Mutating a nanobody against molybdopterin synthase

The target is the catalytic subunit of molybdopterin synthase from Thermodesulfobacteriaceae.

Target sequence: MVFKDYQAYLEKKEELTKKLLGKFGCVVEFNGFVREYDLKGGEVVPAEGMFIKDEVFNYLEDIRKNTIEKFGLIEVIIYHNQGFLKVGDRVTGFAIFAKHRYEAFEALQYLINEVKKYH

Starting nanobody binder, numbered sequentially along the chain: QVQLVESGGGLVQAGGSLRLSCAASGFTSSDSLTGWYRQAPGKQRELVAAISDSGETFYGDSVKGRFTISRGNAKNTVYLQMNSLSVEDTAVYYCARFRGGLSVLLSLADPAYWGQGTQVTVSS

This is the structural model for those sequences.
């Protein structure tokens, strides 16, 4: 479940929280945002925004499924933005439903790294 | 080799209009964005507008509603229509192209190619 619409992502997260009650021991969430700076070779440089091609969505469902399988998770949902983004705009939203926190933390790091390959 | 040539700069009265052109030649297949930057005396160069190969547009807050970025029929030309100009728009305007990829950061360090600039001067 990959979402282009943040509100739809939030509604699904609430739905899953209710439906999976008792099955998960934690939900780990990550939110990525456009910063007013970037780091280039150890230097801070100003940033006006970013542009993300719609083609990023060609990869996210496979990344989501692989993350669930690799770490034995209950569910993962992904929000990703696209197009021109201004400073402060949300880029990503991840929610990981897991039995225990240890696999959730490892899975979050894996998920971030896999999605970042397309940034 | 990619070359970017700006044209259309000049002197204009406040409230007037100018149209800038950026013609690109050379290697362009991996480039996904064209941007217009400007630099006023004593200020940092700032992003004014950008356009993607698919026609999506971005505008800085100070120019939104007054400036329009567009692509020419020949895909190697990008235009900046500047309306309702004021003295604060006086600057050297630079065309820039970004290296391609699925994600591009809009920062001064990220353009791969820069033009030499064209002067825009707005008189009161």
């Amino acid at each position: 479940m990959v979402f282009k619409d943040y509100q739809a992502y939030l509604e699904k997260k609430e739905e899953l929280t209710k439906k999976l009650l008792g099955k998960f021991g934690c939900v780990v969430e990550f939110n990525g945002f456009v910063r007013e700076y970037d780091l280039k070779g150890g230097e801070v440089v100003p940033a006006e925004g970013m542009f993300i091609k719609d083609e990023v969505f060609n990869y996210l469902e496979d990344i989501r499924k692989n993350t669930i399988e690799k770490f034995g998770l209950i569910e993962v949902i992904i929000y990703h933005n696209q197009g021109f983004l201004k400073v402060g705009d949300r880029v990503t939203g991840f929610a990981i439903f897991a039995k225990h926190r240890y696999e959730a933390f490892e899975a979050l790091q894996y998920l971030i790294n896999e999605v970042k390959k397309y940034h | 080799q990619v070359q970017l040539v700006e044209s259309g700069g000049g002197l204009v009265q406040a409230g007037g209009s100018l149209r800038l052109s950026c013609a690109a030649s050379g290697f362009t297949s991996s480039d996904s964005l064209t941007g217009w930057y400007r630099q006023a005396p004593g200020k940092q160069r700032e992003l004014v507008a950008a356009i993607s190969d698919s026609g999506e547009t971005f505008y800085g807050d100070s120019v939104k509603g007054r400036f329009t970025i567009s692509r020419g029929n020949a895909k190697n030309t990008v235009y900046l229509q500047m309306n309702s100009l004021s003295v604060e728009d006086t600057a050297v305007y630079y065309c820039a192209r970004f290296r391609g990829g699925l994600s591009v950061l809009l920062s001064l360090a990220d353009p791969a190619y820069w033009g030499q600039g064209t002067q825009v001067t707005v008189s009161s």

All structures and outcomes here are model predictions, not experimental measurements.

1. The binder's Val104, in the CDR3 loop, shares a backbone hydrogen bond with target Phe51. How does isoleucine in place of Val104 affect the starting design? Prediction: It probably outperforms the start, and is carried forward. Ile104 keeps the bond and rests against Phe51, while binder Asp31 gains a hydrogen bond to target Lys53. The extra carbon may help by covering more of the aromatic ring.

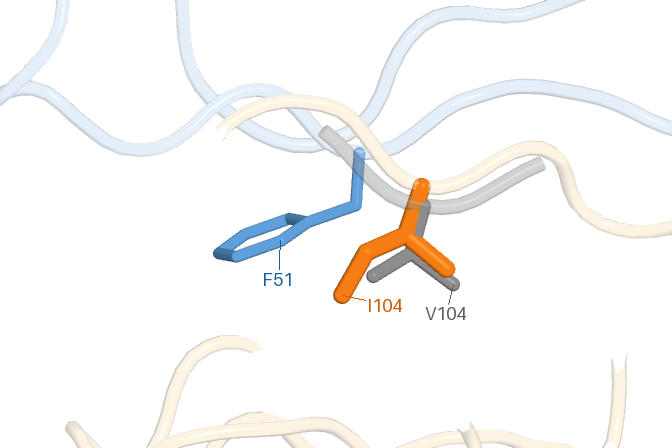
Isoleucine in place of Val104 beside target Phe51, with the old side chain gray, the new one orange and the target blue. Throughout, dashed lines are the polar contacts of just the one model drawn; the discussion ignores those that don't recur across predictions.

2. Binder Leu33 touches target Phe51 and Phe84. With tryptophan in place of Leu33, would this become a poorer binder? Prediction: Yes, a far poorer one, so leucine stays. Trp33 touches only Phe51, and binder Ala50, Ser52 and Glu56 each lose a contact with one of these rings. The bulky indole probably pushes its neighbors away from the target.

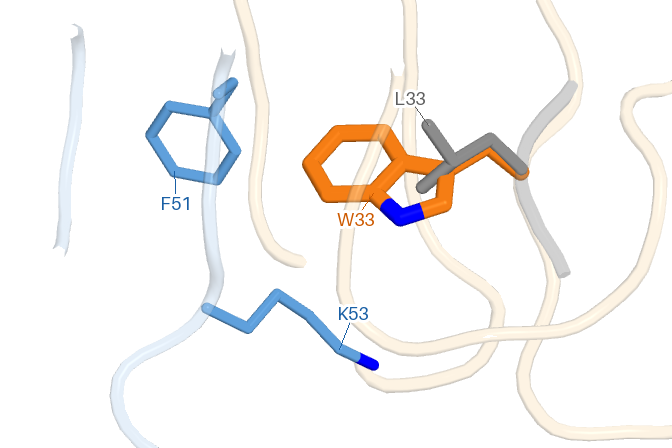
Tryptophan in place of Leu33 near target Phe51 and Lys53, with the old binder laid onto the new pose.

3. Binder Glu56 touches target Phe51 and Phe84, while Ser103, Ile104 and Ser107 meet target His119, Phe51 and Ala47, respectively. Is affinity gained with leucine in place of both Glu56 and Ser103, asparagine in place of Ile104 and tyrosine in place of Ser107? Prediction: No, expected affinity falls sharply, and the candidate is dropped. It cannot be placed reliably on the target, so contacts offer no explanation and no single mutation can be blamed.

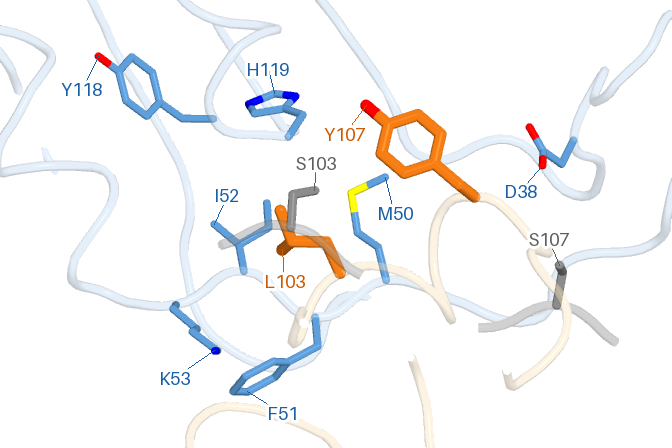
Leucine in place of Ser103 and tyrosine in place of Ser107, laid onto the earlier pose near target Asp38, Phe51 and His119.

4. Binder Asp110 forms a salt bridge with target Lys40 but lies near the negative target Asp38. With asparagine in place of Asp110, does the candidate bind more tightly than the best design so far? Prediction: Yes, modelled binding is tighter, and the mutation stays. Asn110 only grazes those residues. Binder Ser107 gains a hydrogen bond to Asp38 and binder Gln44 reaches target Pro46, though Ile104 no longer rests against target Phe51. Relief of charge repulsion probably outweighs the lost salt bridge.

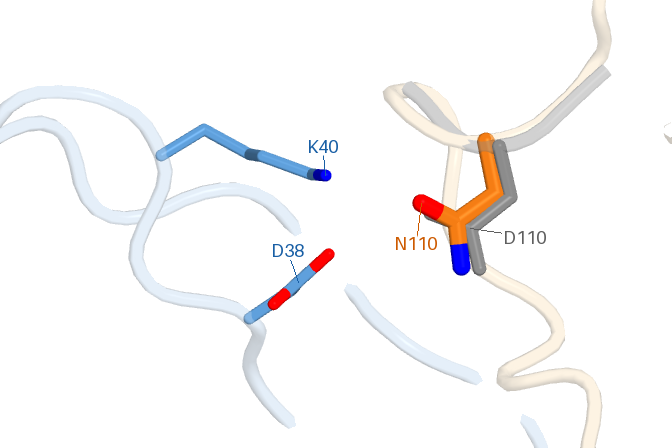
Asparagine in place of Asp110, with target Asp38 and Lys40.

5. Binder Ala50 touches target Phe84, which binder Thr57 just brushes; Ile104 and Ser107 hydrogen-bond to target Phe51 and Asp38, respectively. Would isoleucine in place of Ala50, phenylalanine in place of Thr57, glutamate in place of Ile104 and asparagine in place of Ser107 hurt binding? Prediction: Yes, they are expected to hurt badly, and none is kept. No dependable bound structure emerges, leaving the cause unresolved.

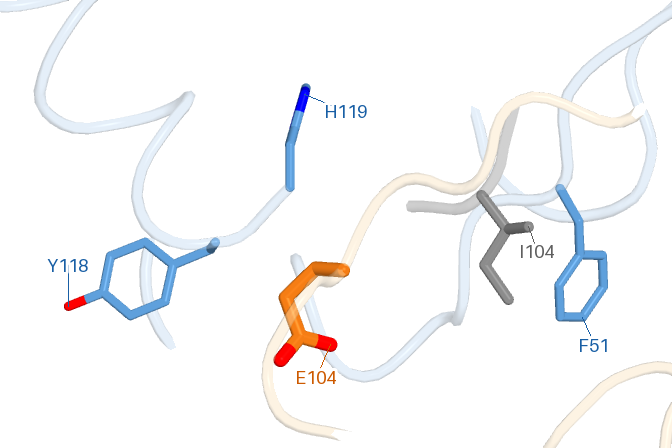
Glutamate in place of Ile104, laid onto the earlier pose near target Phe51, Tyr118 and His119.

6. Binder Ser103 touches target His119, Leu108 skims target Pro46, and Thr34 and Gly100 make no lasting contact. Is binding lower or higher with leucine in place of Thr34, proline in place of Gly100, alanine in place of Ser103 and glutamate in place of Leu108? Prediction: Higher, as computed, and all four are carried forward. Ala103 still meets His119, Glu108 lies against target Val45, and binder Phe58 and Asn110 engage target Glu48 and Asp38, respectively. Proline might stiffen CDR3, but the contributions cannot be separated.

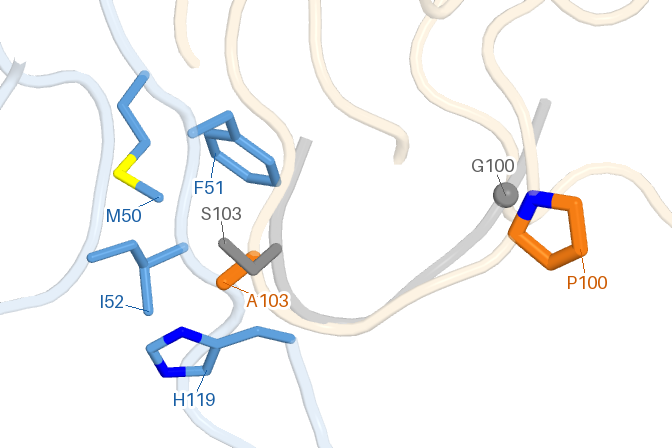
Alanine in place of Ser103 and proline in place of Gly100, with target Met50, Phe51, Ile52 and His119.

7. Binder Glu108 touches target Val45, Thr57 and Arg99 graze target Phe84 and His119, respectively, and binder Ala112 has no regular partner. How do alanine in place of Thr57, proline in place of Arg99, arginine in place of Glu108 and glycine in place of Ala112 affect the binder? Prediction: It probably matches the best design so far, which stands. Arg108 forms a salt bridge with target Glu48, but binder Leu47 and Phe58 lose interactions with that residue. Gains and losses may cancel.

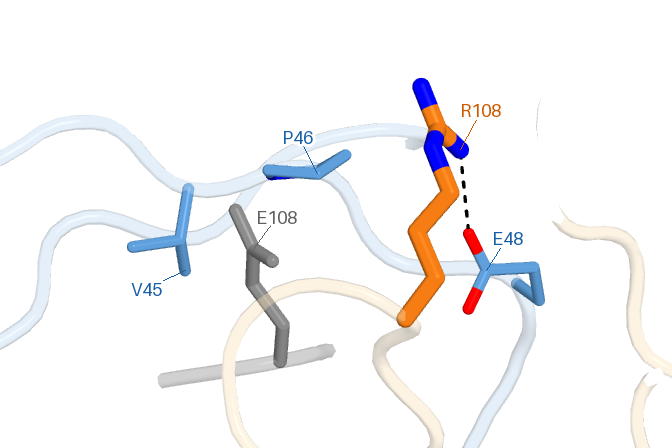
Arginine in place of Glu108, with target Val45, Pro46 and Glu48.

8. Binder Leu102 nestles among target Lys53, Glu55, Val56, Tyr59 and Tyr118. Would aspartate in place of Leu102 make a poorer binder? Prediction: Yes, a poorer one, so leucine remains. Backbone hydrogen bonds to Lys53 and Tyr118 survive, but packing persists only with Lys53. A short, charged side chain probably suits this partly hydrophobic site poorly, especially beside Glu55.

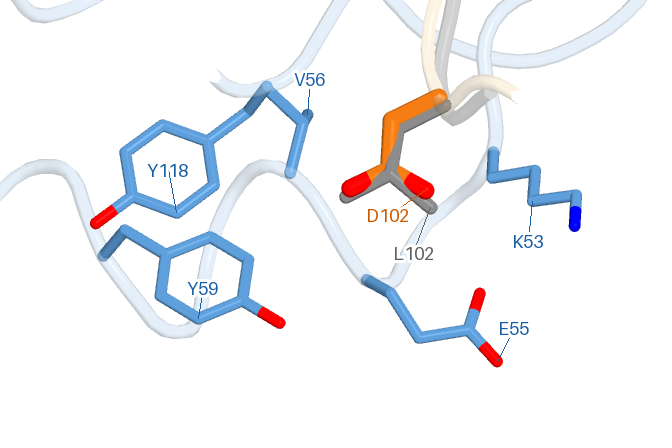
Aspartate in place of Leu102, with target Lys53, Glu55, Val56, Tyr59 and Tyr118.

9. Binder Ile51 brushes target Phe84, Ile104 bonds to target Phe51, Leu105 touches target Asp38 and Ala47, and Leu106 sits against target Gly49, Met50 and Phe84. Is affinity gained with phenylalanine in place of Ile51, methionine in place of Leu105 and tyrosine in place of both Ile104 and Leu106? Prediction: No, computed affinity drops steeply, and the candidate is discarded. The three CDR3 residues add contacts, but binder Leu47 and Phe58 lose packing against target Glu48, as does binder Ala50 against Phe84. The combined bulk may pry that surface away.

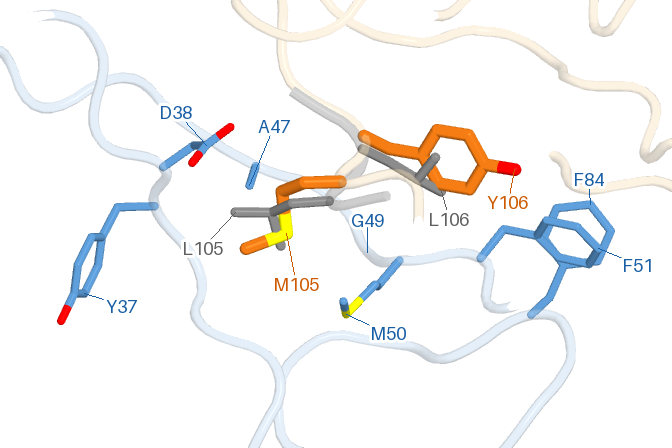
Tyrosine in place of Leu106 and methionine in place of Leu105, with target Asp38, Met50, Phe51 and Phe84.

10. Besides touching target Gly49, Met50 and Phe84, binder Leu106 pairs its backbone with target Glu48 and Gly49. Does phenylalanine in place of Leu106 give tighter binding? Prediction: No; modelled binding is much weaker, and leucine stays. Phe106 keeps these contacts and adds target Phe51, while binder Phe58 loses Glu48. The ring may fit awkwardly, though the contacts hardly explain so large a drop.

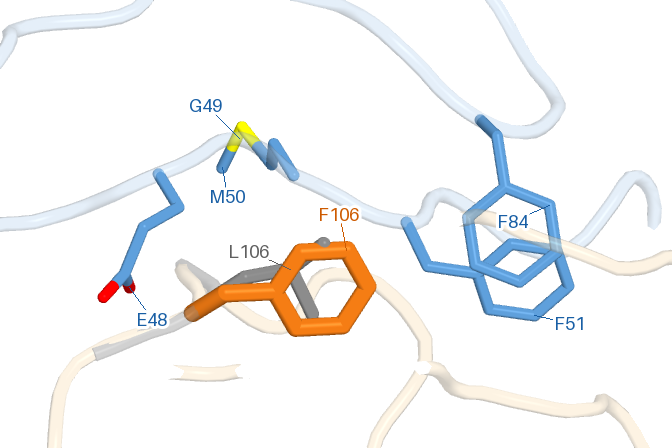
Phenylalanine in place of Leu106, with target Glu48, Gly49, Met50, Phe51 and Phe84.

11. Binder Ile104 holds target Phe51 through the backbone. Would methionine in place of Ile104 hurt how the binder sticks? Prediction: No, likely no real effect, and isoleucine is retained. Met104 makes the same hydrogen bond, suggesting that either hydrophobic side chain serves.

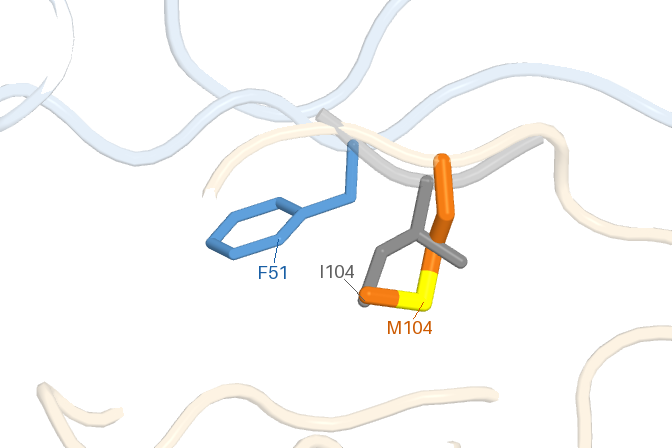
Methionine in place of Ile104, with target Phe51.

12. Binder Pro111, in CDR3, has no consistent contact with the target. Is binding lower or higher with valine in place of Pro111? Prediction: Higher in the model, making this the best design so far. Val111 also lacks a steady partner, but binder Leu105, Glu108 and Ala109 now reach target Arg35, Lys40 and Asp38, respectively. Releasing proline's backbone constraint may let the loop settle closer.

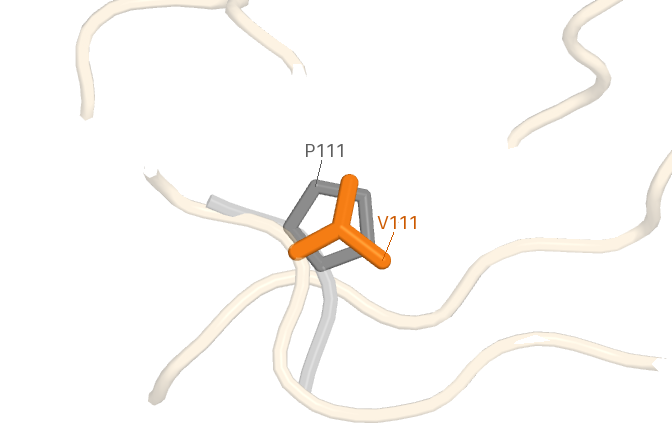
Valine in place of Pro111, with no target residue close enough to draw.

13. Binder Ser107 hydrogen-bonds to target Asp38 and touches target Ala47. How does methionine in place of Ser107 affect the binder? Prediction: It probably underperforms the best design so far by a wide margin, so serine stays. Met107 reaches target Val45 but forfeits the hydrogen bond, and binder Gln44, Phe58 and Leu105 each lose a contact. The site seems to suit a small hydroxyl group better than a long nonpolar chain.

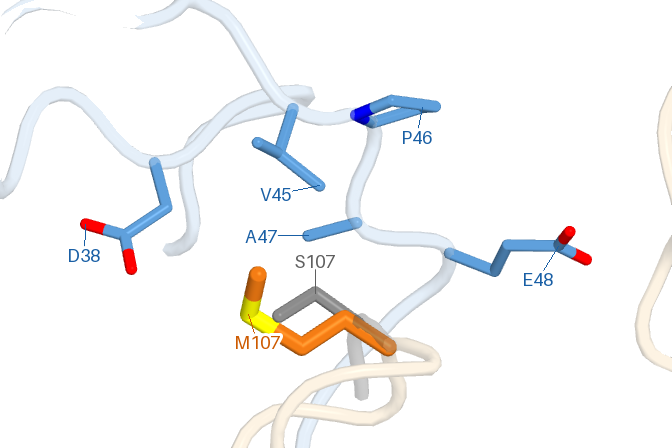
Methionine in place of Ser107, with target Asp38 and Val45 through Glu48.

14. Binder Asp31, in CDR1, makes a backbone hydrogen bond to target Lys53. Would asparagine in place of Asp31 make a poorer binder? Prediction: No, about as good as before, and the mutation is not adopted. Asn31 scarcely reaches Lys53, so that bond probably contributes little.

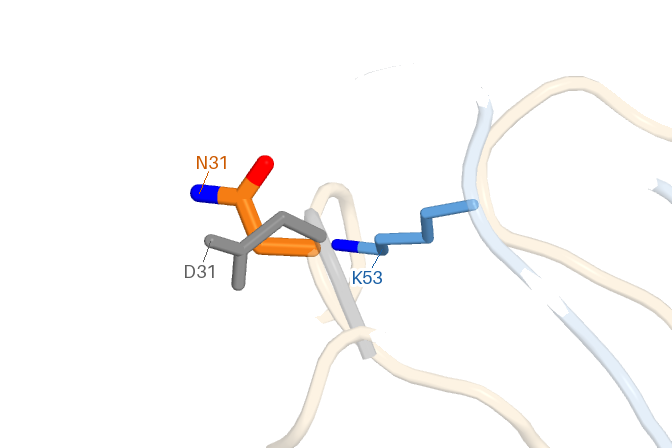
Asparagine in place of Asp31, with target Lys53.

15. Binder Ser52 and Ile104 both meet target Phe51, while binder Leu34 and Ser54 have no lasting contacts. Is affinity gained with threonine in place of Leu34, asparagine in place of Ser52, glycine in place of Ser54 and valine in place of Ile104? Prediction: No, expected affinity is essentially unchanged, and none is kept. Asn52 adds target Phe84, Val104 preserves the backbone bond, and binder Asp31 switches to a salt bridge with target Lys53. The individual effects may be small or offsetting.

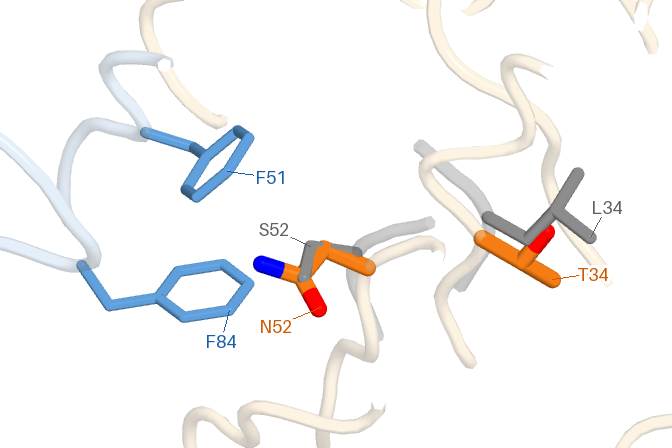
Asparagine in place of Ser52 and threonine in place of Leu34, with target Phe51 and Phe84.

The best design overall is candidate 12, carrying Leu34, Pro100, Ala103, Ile104, Glu108, Asn110 and Val111. It is predicted to be far better than the start, with a confidently modelled interface.

Final sequence: QVQLVESGGGLVQAGGSLRLSCAASGFTSSDSLLGWYRQAPGKQRELVAAISDSGETFYGDSVKGRFTISRGNAKNTVYLQMNSLSVEDTAVYYCARFRPGLAILLSEANVAYWGQGTQVTVSS

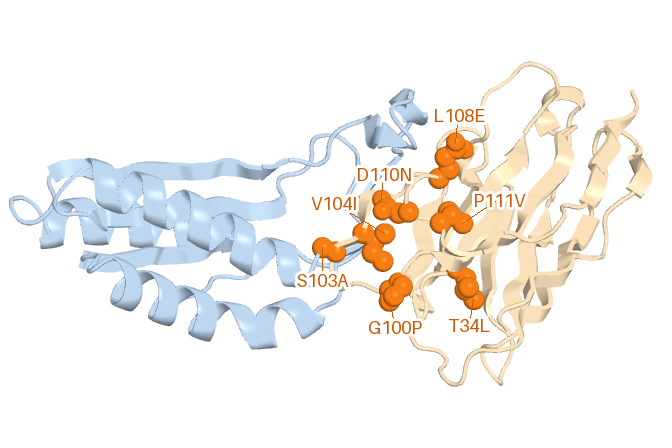
The final complex, with the target pale blue, the binder pale orange and the mutated side chains as orange spheres.

What does this target want from a binder? The predictions favor a CDR3 whose backbone at positions 102, 104 and 106 pairs with target Glu48, Gly49, Phe51, Lys53 and Tyr118. They favor leucine at 102 and 106, and a nonaromatic hydrophobic residue such as isoleucine or methionine at 104. Near target Asp38, they prefer a small hydrogen-bonding serine at 107 and a neutral asparagine at 110, followed by valine rather than proline at 111. Binder Leu33, Ala50, Ser52, Glu56 and Phe58 together cover target Phe51 and Phe84.

The predictions argue against aspartate at binder positions 102 and 110, and against extra bulk at 33, 106 and 107, where larger side chains cost contacts elsewhere even when they add some of their own.